# Reading an Interface One Swap at a Time: A Nanobody on a Bacterial FAS1 Domain

Our target is a FAS1 domain-containing protein from Pseudomonadota, and the sequence shown may be one domain of it. FAS1 domains are a widespread fold, often linked to cell adhesion.

Target sequence: MIMMTNAIEAAGFSVFARMLRTSPFGDLLQSGGPYTIFAPTDAAFSKFPLGAFRTLMEADEQLLRSVAGYHFAAGKVVSARFVGKRIRAVTYSGQSLIIDGRDGLRVNAAIIAQPDVLIGACVVHGIDGVLWPREPEALAR

The binder is a nanobody, a single antibody domain that usually reads its target through three loops, CDR1, CDR2 and CDR3. Residues are numbered sequentially along each chain, not by an antibody scheme.

Starting binder sequence: QVQLVESGGALVQPGGSLRLSCAASGFTGEILRMRWYRQAPGKEREWVAGMIVFVDSTSYEDSVKGRFTISRDDARNTVYLQMNSLKPEDTAVYYCNVHSTRQYWGQGTQVTVSS

This is the structural model for those sequences.
């Protein structure tokens, strides 16, 4: 069985795939979706402070889970559905994204530079920045 | 050795202001999150405010939004909690928490809001 993270890596999102394999989101990905996935390009990760990313991956599972889940929304939503619209989508971190297709395609502040990469029941939209959630404790009940 | 030293707790009247400080030293890894918690008598410790340091993202518990501000200095070795419009229900021991290679806690500083 080909894991979704292997397909994401094969599509050119190598750093993002590594983040997903380290996070507790691997079981969700094995269910096969349907998901809309906002995948930062490898170039988007190059602007991320190296020491902070390493520490995140090694030492802060709660934050890593929140960051990883913030890149996933339920359902398979191709980019044509965004055109001319501003959409609030709830992510698997519990926090919302703003997808804005009224003047180019954006998710929060990131540009959707590589839309509509189809992987099984999921769609991947390549983005030019990492999506950062609010502090995970802000969502505690 | 890692050290977190809180200061600034005091007795103040309702409507007053305080600035709490947490001086952090001895860290060998990157600091990811800096947070303030509080614990009132007979209650569980609760999260108050936090920041994700390297992206400068701040968040607040609903009851303190607009009244409290978390910040840190440019040297990134001290975190602050500016508390304005203080209410009696803000009375608690306030704890600094820093997440680096693990979570670290300060000793706490007492804030009492009473007329």
């Amino acid at each position: 069985m080909i894991m979704m993270t292997n397909a994401i890596e094969a599509a050119g999102f190598s750093v993002f795939a590594r983040m997903l394999r380290t996070s507790p989101f691997g079981d969700l990905l094995q269910s096969g979706g349907p998901y809309t996935i906002f995948a930062p390009t490898d170039a988007a990760f190059s602007k991320f402070p190296l020491g902070a990313f390493r520490t995140l991956m090694e030492a802060d599972e709660q934050l890593l889970r929140s960051v990883a889940g913030y890149h996933f929304a339920a359902g398979k939503v191709v980019s044509a559905r965004f055109v001319g619209k501003r959409i609030r989508a709830v992510t698997y971190s519990g926090q919302s994204l703003i997808i804005d297709g009224r003047d180019g395609l954006r998710v929060n502040a990131a540009i959707i530079a590589q839309p509509d990469v189809l992987i099984g029941a999921c769609v991947v939209h390549g983005i030019d920045g990492v999506l950062w959630p609010r502090e995970p404790e802000a969502l505690a009940r | 050795q890692v050290q977190l030293v809180e200061s600034g707790g005091a007795l103040v009247q309702p409507g007053g202001s305080l600035r709490l400080s947490c001086a952090a030293s001895g860290f060998t890894g990157e600091i990811l999150r800096m947070r303030w918690y509080r614990q009132a008598p007979g209650k569980e410790r609760e999260w108050v405010a936090g920041m994700i340091v390297f992206v400068d993202s701040t968040s607040y518990e609903d009851s303190v939004k607009g009244r409290f501000t978390i910040s840190r200095d440019d040297a990134r070795n001290t975190v602050y909690l500016q508390m304005n419009s203080l209410k009696p229900e803000d009375t608690a021991v306030y704890y600094c928490n820093v997440h680096s290679t693990r979570q670290y806690w300060g000793q706490g500083t007492q804030v009492t809001v009473s007329s």

Every structure here, and every verdict on binding, is computed from a predicted interface; nothing has been measured.

Now the site. One side is helical, running from Gly51 and Ala52 through Thr55 and Glu58 to Gln62 and Leu63, with Ala59 and Asp60 in a loop between. The other side is a loop from Trp132 to Leu139, holding Pro133, Arg134, Glu135, Pro136 and Glu137. So the surface offers greasy patches, an exposed tryptophan and several acids. In the starting model, CDR1 lies across much of this, CDR2 reaches Trp132, and CDR3 sits near Asp60. Each swap below is made on the best design so far.

## 1. Arg33→Tyr

We begin in CDR1, in the middle of the site. Following Arg33→Tyr, the target is predicted to be bound better than by the starting design, so tyrosine is carried forward.

The binder's Arg33 forms salt bridges with target Asp60 and Glu135, hydrogen-bonds to Gln62 and lies against Leu63. Tyr33 gives up those charged contacts. It keeps Leu63, adds Trp132, and its side chain hydrogen-bonds to the backbone of Pro133. The whole pose shifts, so other contacts move too: binder Arg35 now meets Pro136, while Trp47 loses Glu137 and Ala138. A plausible reason for the gain is that an aromatic ring suits the tryptophan and leucine here, though the shift makes it hard to credit one contact.

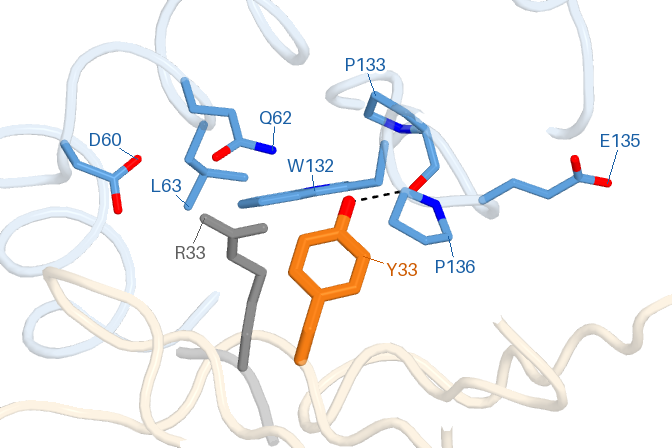
Close-up of Arg33→Tyr, with the old side chain in gray, the new one in orange and target residues in blue, including Asp60, Leu63, Trp132 and Pro133. Each close-up shows one of several predicted models, with close polar atoms joined by dashes; only those that persist from model to model count as bonds in the text.

## 2. Leu32→Ser

Next door, still in CDR1, binding to the target is what we examine for the Leu32→Ser variant, and the predicted result is a large loss relative to the best design so far. Leucine stays.

Leu32 nestles against target Ala52, Thr55 and Leu56, on the helical side. Ser32 makes only loose contact with Thr55, Leu63 and Trp132. Further away, Phe54 loses Pro49, Glu44 loses Arg141, and a backbone hydrogen bond from Thr58 to Arg134 disappears. The likely reason is simple: serine is small and polar, and cannot replace the greasy surface that leucine buries.

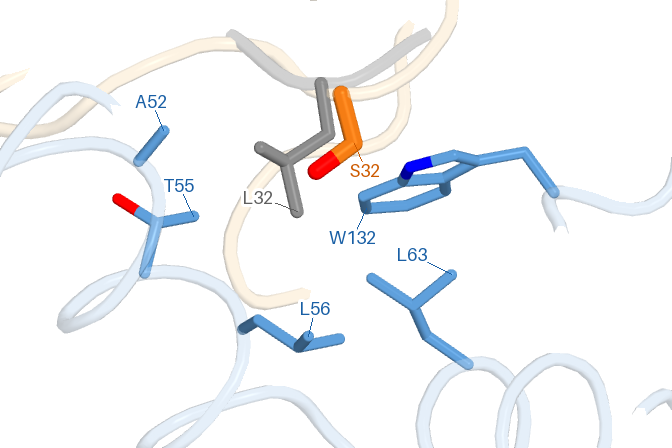
Close-up of Leu32→Ser, with target residues Ala52, Thr55, Leu56, Leu63 and Trp132.

## 3. Tyr33→Phe

Back to position 33, with a swap that removes just one hydroxyl group. Due to Tyr33→Phe, the interaction is predicted to be undermined, and the tyrosine design remains the best so far.

Phe33 still rests on target Leu63 and Trp132, and even adds Pro136. What it cannot do is hydrogen-bond to the backbone of Pro133. At the edge, framework residues Tyr37 and Arg45 lose Leu139, and Glu44 loses Arg141. The ring survives while the polar contact goes, which suggests that the hydroxyl matters as well as the aromatic face.

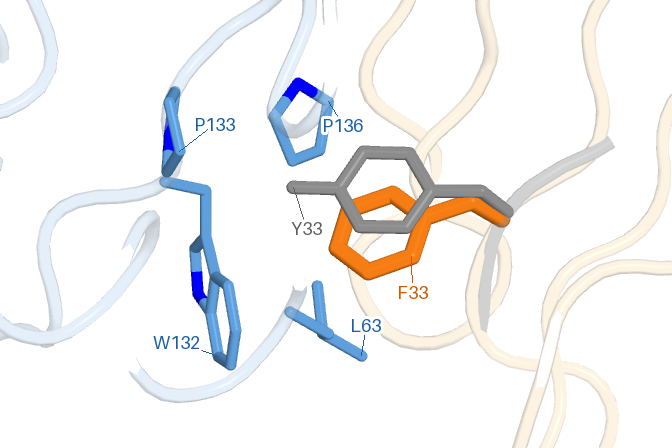
Close-up of Tyr33→Phe, with target residues Leu63, Trp132, Pro133 and Pro136.

## 4. His99→Arg

Now we move to CDR3, beside the acidic part of the site. In the His99→Arg variant, the predicted interaction with the target is strengthened, and Arg99 joins Tyr33 in the best design so far.

His99 hydrogen-bonds to target Asp60 and touches Asp60 and Leu63. Arg99 keeps Leu63 and forms salt bridges with both Asp60 and Glu137. Binder Arg35 also picks up a salt bridge with Glu137. A few contacts are lost, among them Leu32 with Leu56 and Tyr33 with Leu63. The inference is one of charge: a positive side chain between two acids should be well placed.

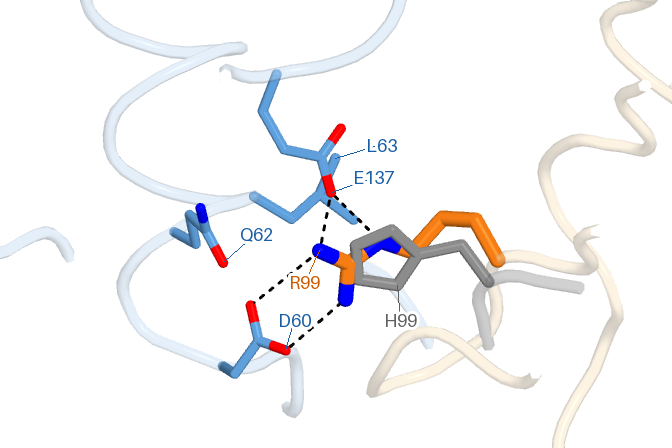
Close-up of His99→Arg, with target residues Asp60, Gln62, Leu63 and Glu137.

## 5. Arg99→Lys

If charge is the point, does lysine do as well? Here Arg99→Lys is predicted to lower binding, and by a wide margin. Arginine stays.

This one is awkward, because Lys99 is modelled with the same contacts: salt bridges to target Asp60 and Glu137, and packing against Leu63. Elsewhere, Leu32 regains Leu56 and Tyr33 loses Pro133. These small changes do not explain so large a drop. All we can say is that a positive charge alone does not appear to be enough here.

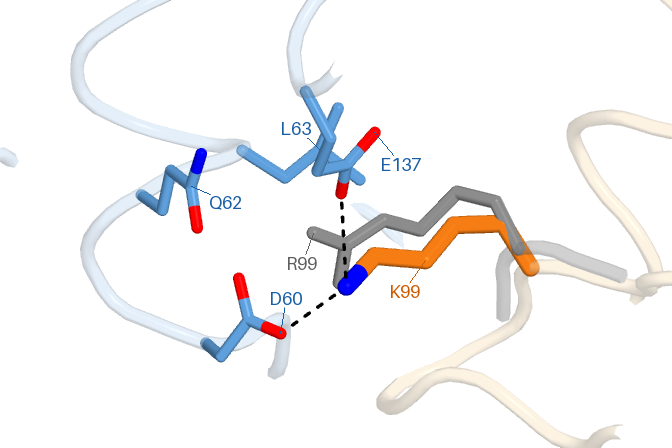
Close-up of Arg99→Lys, with target residues Asp60, Gln62, Leu63 and Glu137.

## 6. Arg102→Lys

Same pair of amino acids, three positions along CDR3. What happens to predicted binding with Arg102→Lys is that it stays put. The swap is not carried forward.

Arg102 lies only loosely near target Asp60, and so does Lys102. The charge is kept, and little contact was at stake, which fits the flat result.

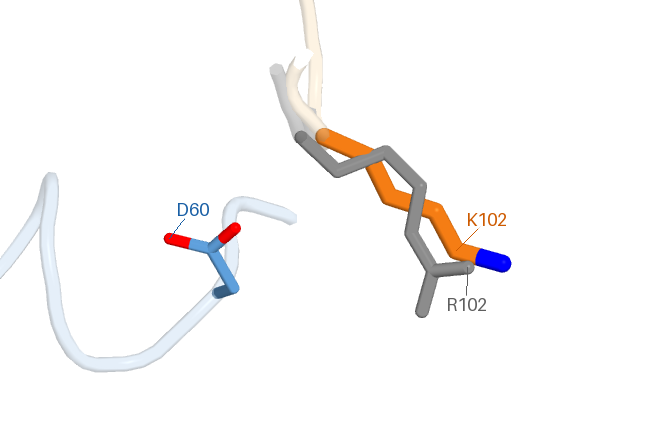
Close-up of Arg102→Lys, with target residue Asp60.

## 7. Arg99→Thr

We return to position 99 and take the charge away. Following Arg99→Thr, the target is predicted to be bound far worse than by the best design so far, so Arg99 is kept.

Thr99 still touches target Leu63, but both salt bridges, to Asp60 and Glu137, are gone. The loss spreads: Arg35 drops its own salt bridge with Glu137, Trp47 leaves Pro136, and Ser59 loses a hydrogen bond to the backbone of Arg134. Threonine is short and neutral, so it probably leaves the two acids without a partner.

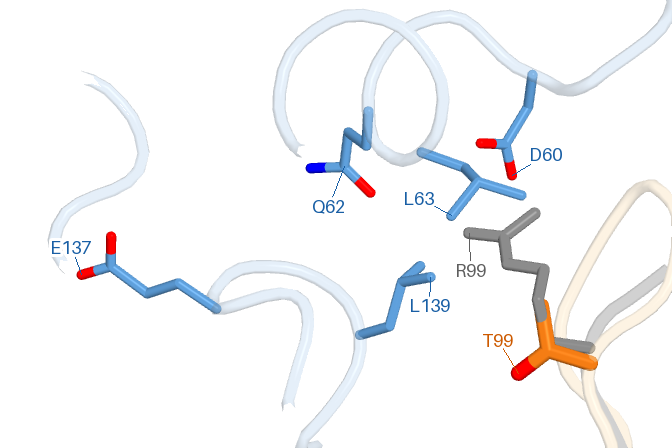
Close-up of Arg99→Thr, with target residues Asp60, Gln62, Leu63, Glu137 and Leu139.

## 8. Gln103→Gly

Further along CDR3, binding to the target is again what we examine, now for the Gln103→Gly variant, and the predicted result is a heavy loss against the best design so far. Glutamine stays.

Gln103 hydrogen-bonds to target Glu137. Gly103 has no side chain and makes no lasting contact. Arg35 also loses both its salt bridge with Glu137 and its packing on Pro136, while Tyr33 trades Pro133 for Leu63, Arg134 and Glu135. The missing polar side chain is the likeliest cause, with the changes around Glu137 adding to it.

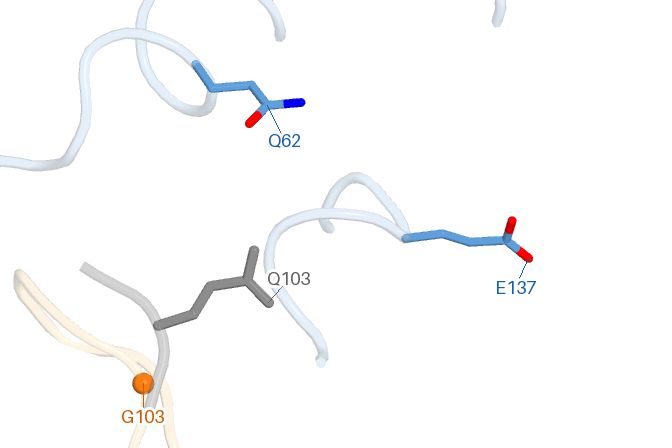
Close-up of Gln103→Gly, with target residues Gln62 and Glu137.

## 9. Arg99→Trp

Position 99 again, this time with a large aromatic. Due to Arg99→Trp, the interaction is predicted to be undermined, and Arg99 remains.

Trp99 is far from idle. It hydrogen-bonds to target Asp60 and spreads over Asp60, Gln62, Leu63, Pro136 and Glu137. Tyr37 even gains a hydrogen bond to Glu137. But the salt bridges vanish, and both Arg35 and Trp47 lose Pro136. So more surface does not seem to make up for the missing positive charge beside two acids.

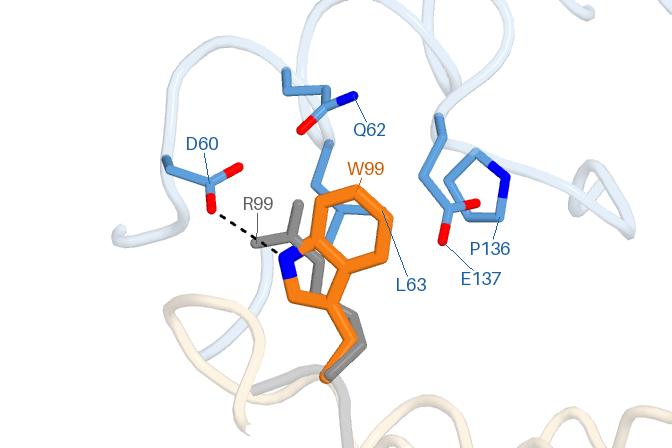
Close-up of Arg99→Trp, with target residues Asp60, Gln62, Leu63, Pro136 and Glu137.

## 10. Tyr33→Arg

This swap restores the starting residue at position 33, now with Arg99 nearby. In the Tyr33→Arg variant, the predicted interaction with the target is weakened, and tyrosine holds its place.

Tyr33 lies on target Trp132 and Pro133 and hydrogen-bonds to the backbone of Pro133. Arg33 has just a loose brush with Leu63. Arg35 and Arg99 both lose their salt bridges with Glu137, though Arg99 and Gln103 each gain a hydrogen bond to Gln62. The simplest reading is that arginine gives up the aromatic contact with Trp132 and finds nothing comparable.

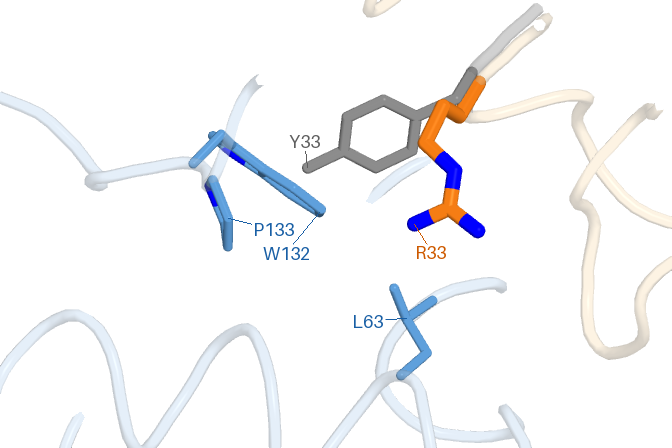
Close-up of Tyr33→Arg, with target residues Leu63, Trp132 and Pro133.

## 11. Val55→Gln

Over to CDR2. Here Val55→Gln is predicted to raise binding, and Gln55 is carried forward with Tyr33 and Arg99.

In the best design so far, Val55 has no lasting contact with the target. Gln55 only grazes Trp132. Meanwhile Tyr33 gains a hydrogen bond to Trp132, and Glu30 loses a backbone hydrogen bond to Thr55. A polar side chain may simply be more at ease at this lightly covered spot, but the contacts explain the gain only in part.

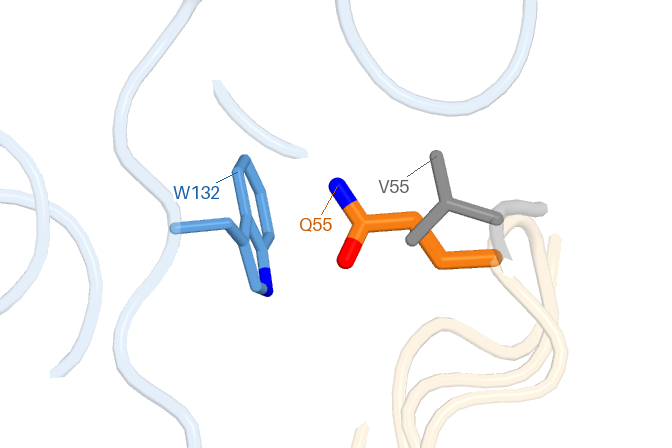
Close-up of Val55→Gln, with target residue Trp132.

## 12. Ser57→Tyr

Two positions on, a small residue becomes a large one. What happens to predicted binding with Ser57→Tyr is that it stays about level, so the best design so far is unchanged.

Ser57 makes no lasting contact, whereas Tyr57 rests against target Arg134. That extra contact brings no visible benefit, and the model does not show why.

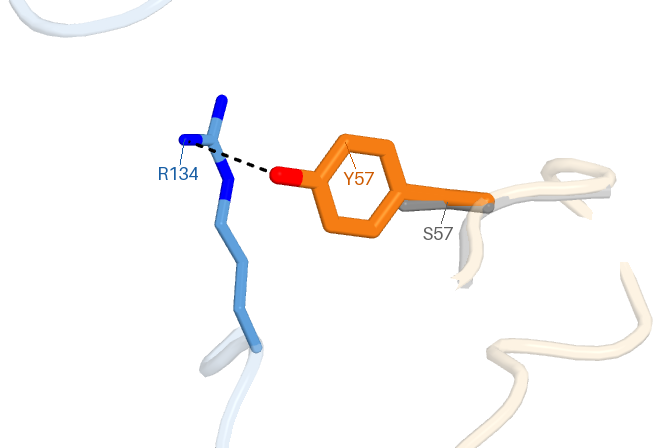
Close-up of Ser57→Tyr, with target residue Arg134.

## 13. Asp56→Gly

Between those two positions sits Asp56. Following Asp56→Gly, the target is predicted to be bound about as well as by the best design so far, and the swap is not kept.

Neither residue settles against the target; the only listed change is that Glu30 now touches Thr55. With no contact to lose, a level result is unsurprising.

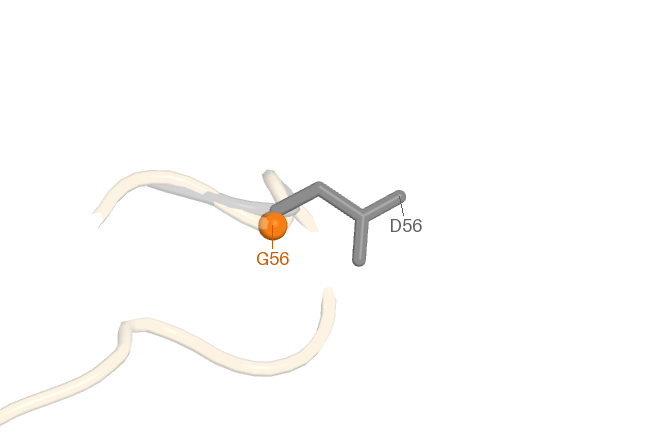
Close-up of Asp56→Gly, where no target residue is close enough to be drawn.

## 14. Tyr33→Leu

One more visit to position 33. Binding to the target is what we examine for the Tyr33→Leu variant, and the predicted result is a large loss relative to the best design so far. Tyrosine stays.

Leu33 still lies against target Trp132, but the hydrogen bonds to Trp132 and to the backbone of Pro133 both go. Small gains elsewhere, such as Leu32 with Leu56 and Trp47 with Arg134, do not compensate. Leucine is greasy but neither aromatic nor polar, so it probably offers only part of what tyrosine does.

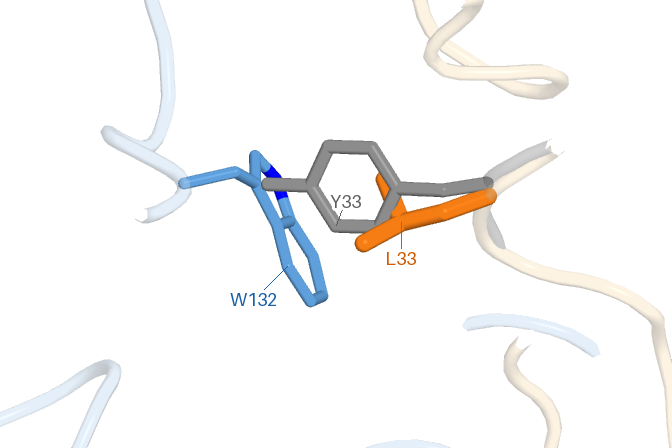
Close-up of Tyr33→Leu, with the old binder laid onto the new pose and target residue Trp132.

## 15. Arg99→His

Finally, the starting histidine returns at position 99, now alongside Tyr33 and Gln55. Due to Arg99→His, the interaction is predicted to be undermined, and Arg99 is retained.

His99 hydrogen-bonds to target Asp60 and keeps Leu63, but loses Glu137. Arg35 and Gln103 also let go of Glu137, and Thr101 leaves Ala59. Histidine is shorter and usually less charged than arginine, which likely leaves Glu137 poorly answered.

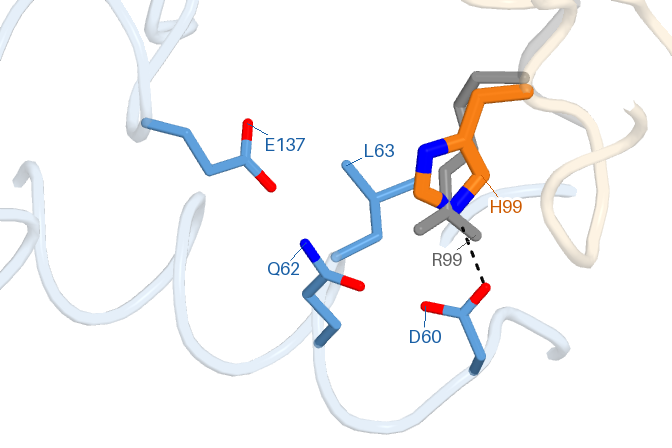
Close-up of Arg99→His, with target residues Asp60, Gln62, Leu63 and Glu137.

## What this target wants from a binder

The overall best is the design carrying Arg33→Tyr, His99→Arg and Val55→Gln, predicted to bind far better than the start.

Final binder sequence: QVQLVESGGALVQPGGSLRLSCAASGFTGEILYMRWYRQAPGKEREWVAGMIVFQDSTSYEDSVKGRFTISRDDARNTVYLQMNSLKPEDTAVYYCNVRSTRQYWGQGTQVTVSS

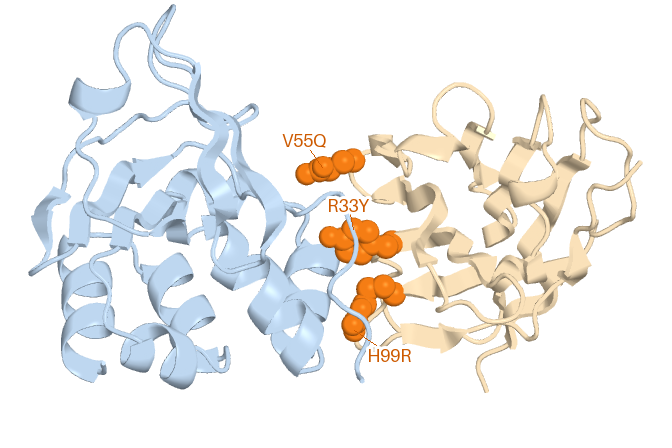
The whole final complex, with the target in pale blue, the binder in pale orange and the side chains that differ from the start as orange spheres.

The predictions favor three anchors. At position 33, facing Trp132 and Pro133, they favor tyrosine, which combines an aromatic ring with a polar hydroxyl; phenylalanine, leucine and arginine each fall short. At position 99, between Asp60 and Glu137, they favor arginine. Threonine, tryptophan and histidine all lose ground, and so does lysine, for reasons the contacts leave open. At position 32, against Ala52 and Thr55, they favor a greasy side chain such as leucine over small, polar serine.

Gln103 looks worth keeping for its hydrogen bond to Glu137, though only glycine was tried there. Position 55 seems to prefer glutamine to valine, with a less certain cause. Positions 56, 57 and 102 appear tolerant of the single swap tried at each.

What to avoid, then, is leaving the acids without arginine, trading the tyrosine for a side chain that does half its job, or assuming that more contact means better binding. Trp99 and Tyr57 both add contact, and neither is predicted to help.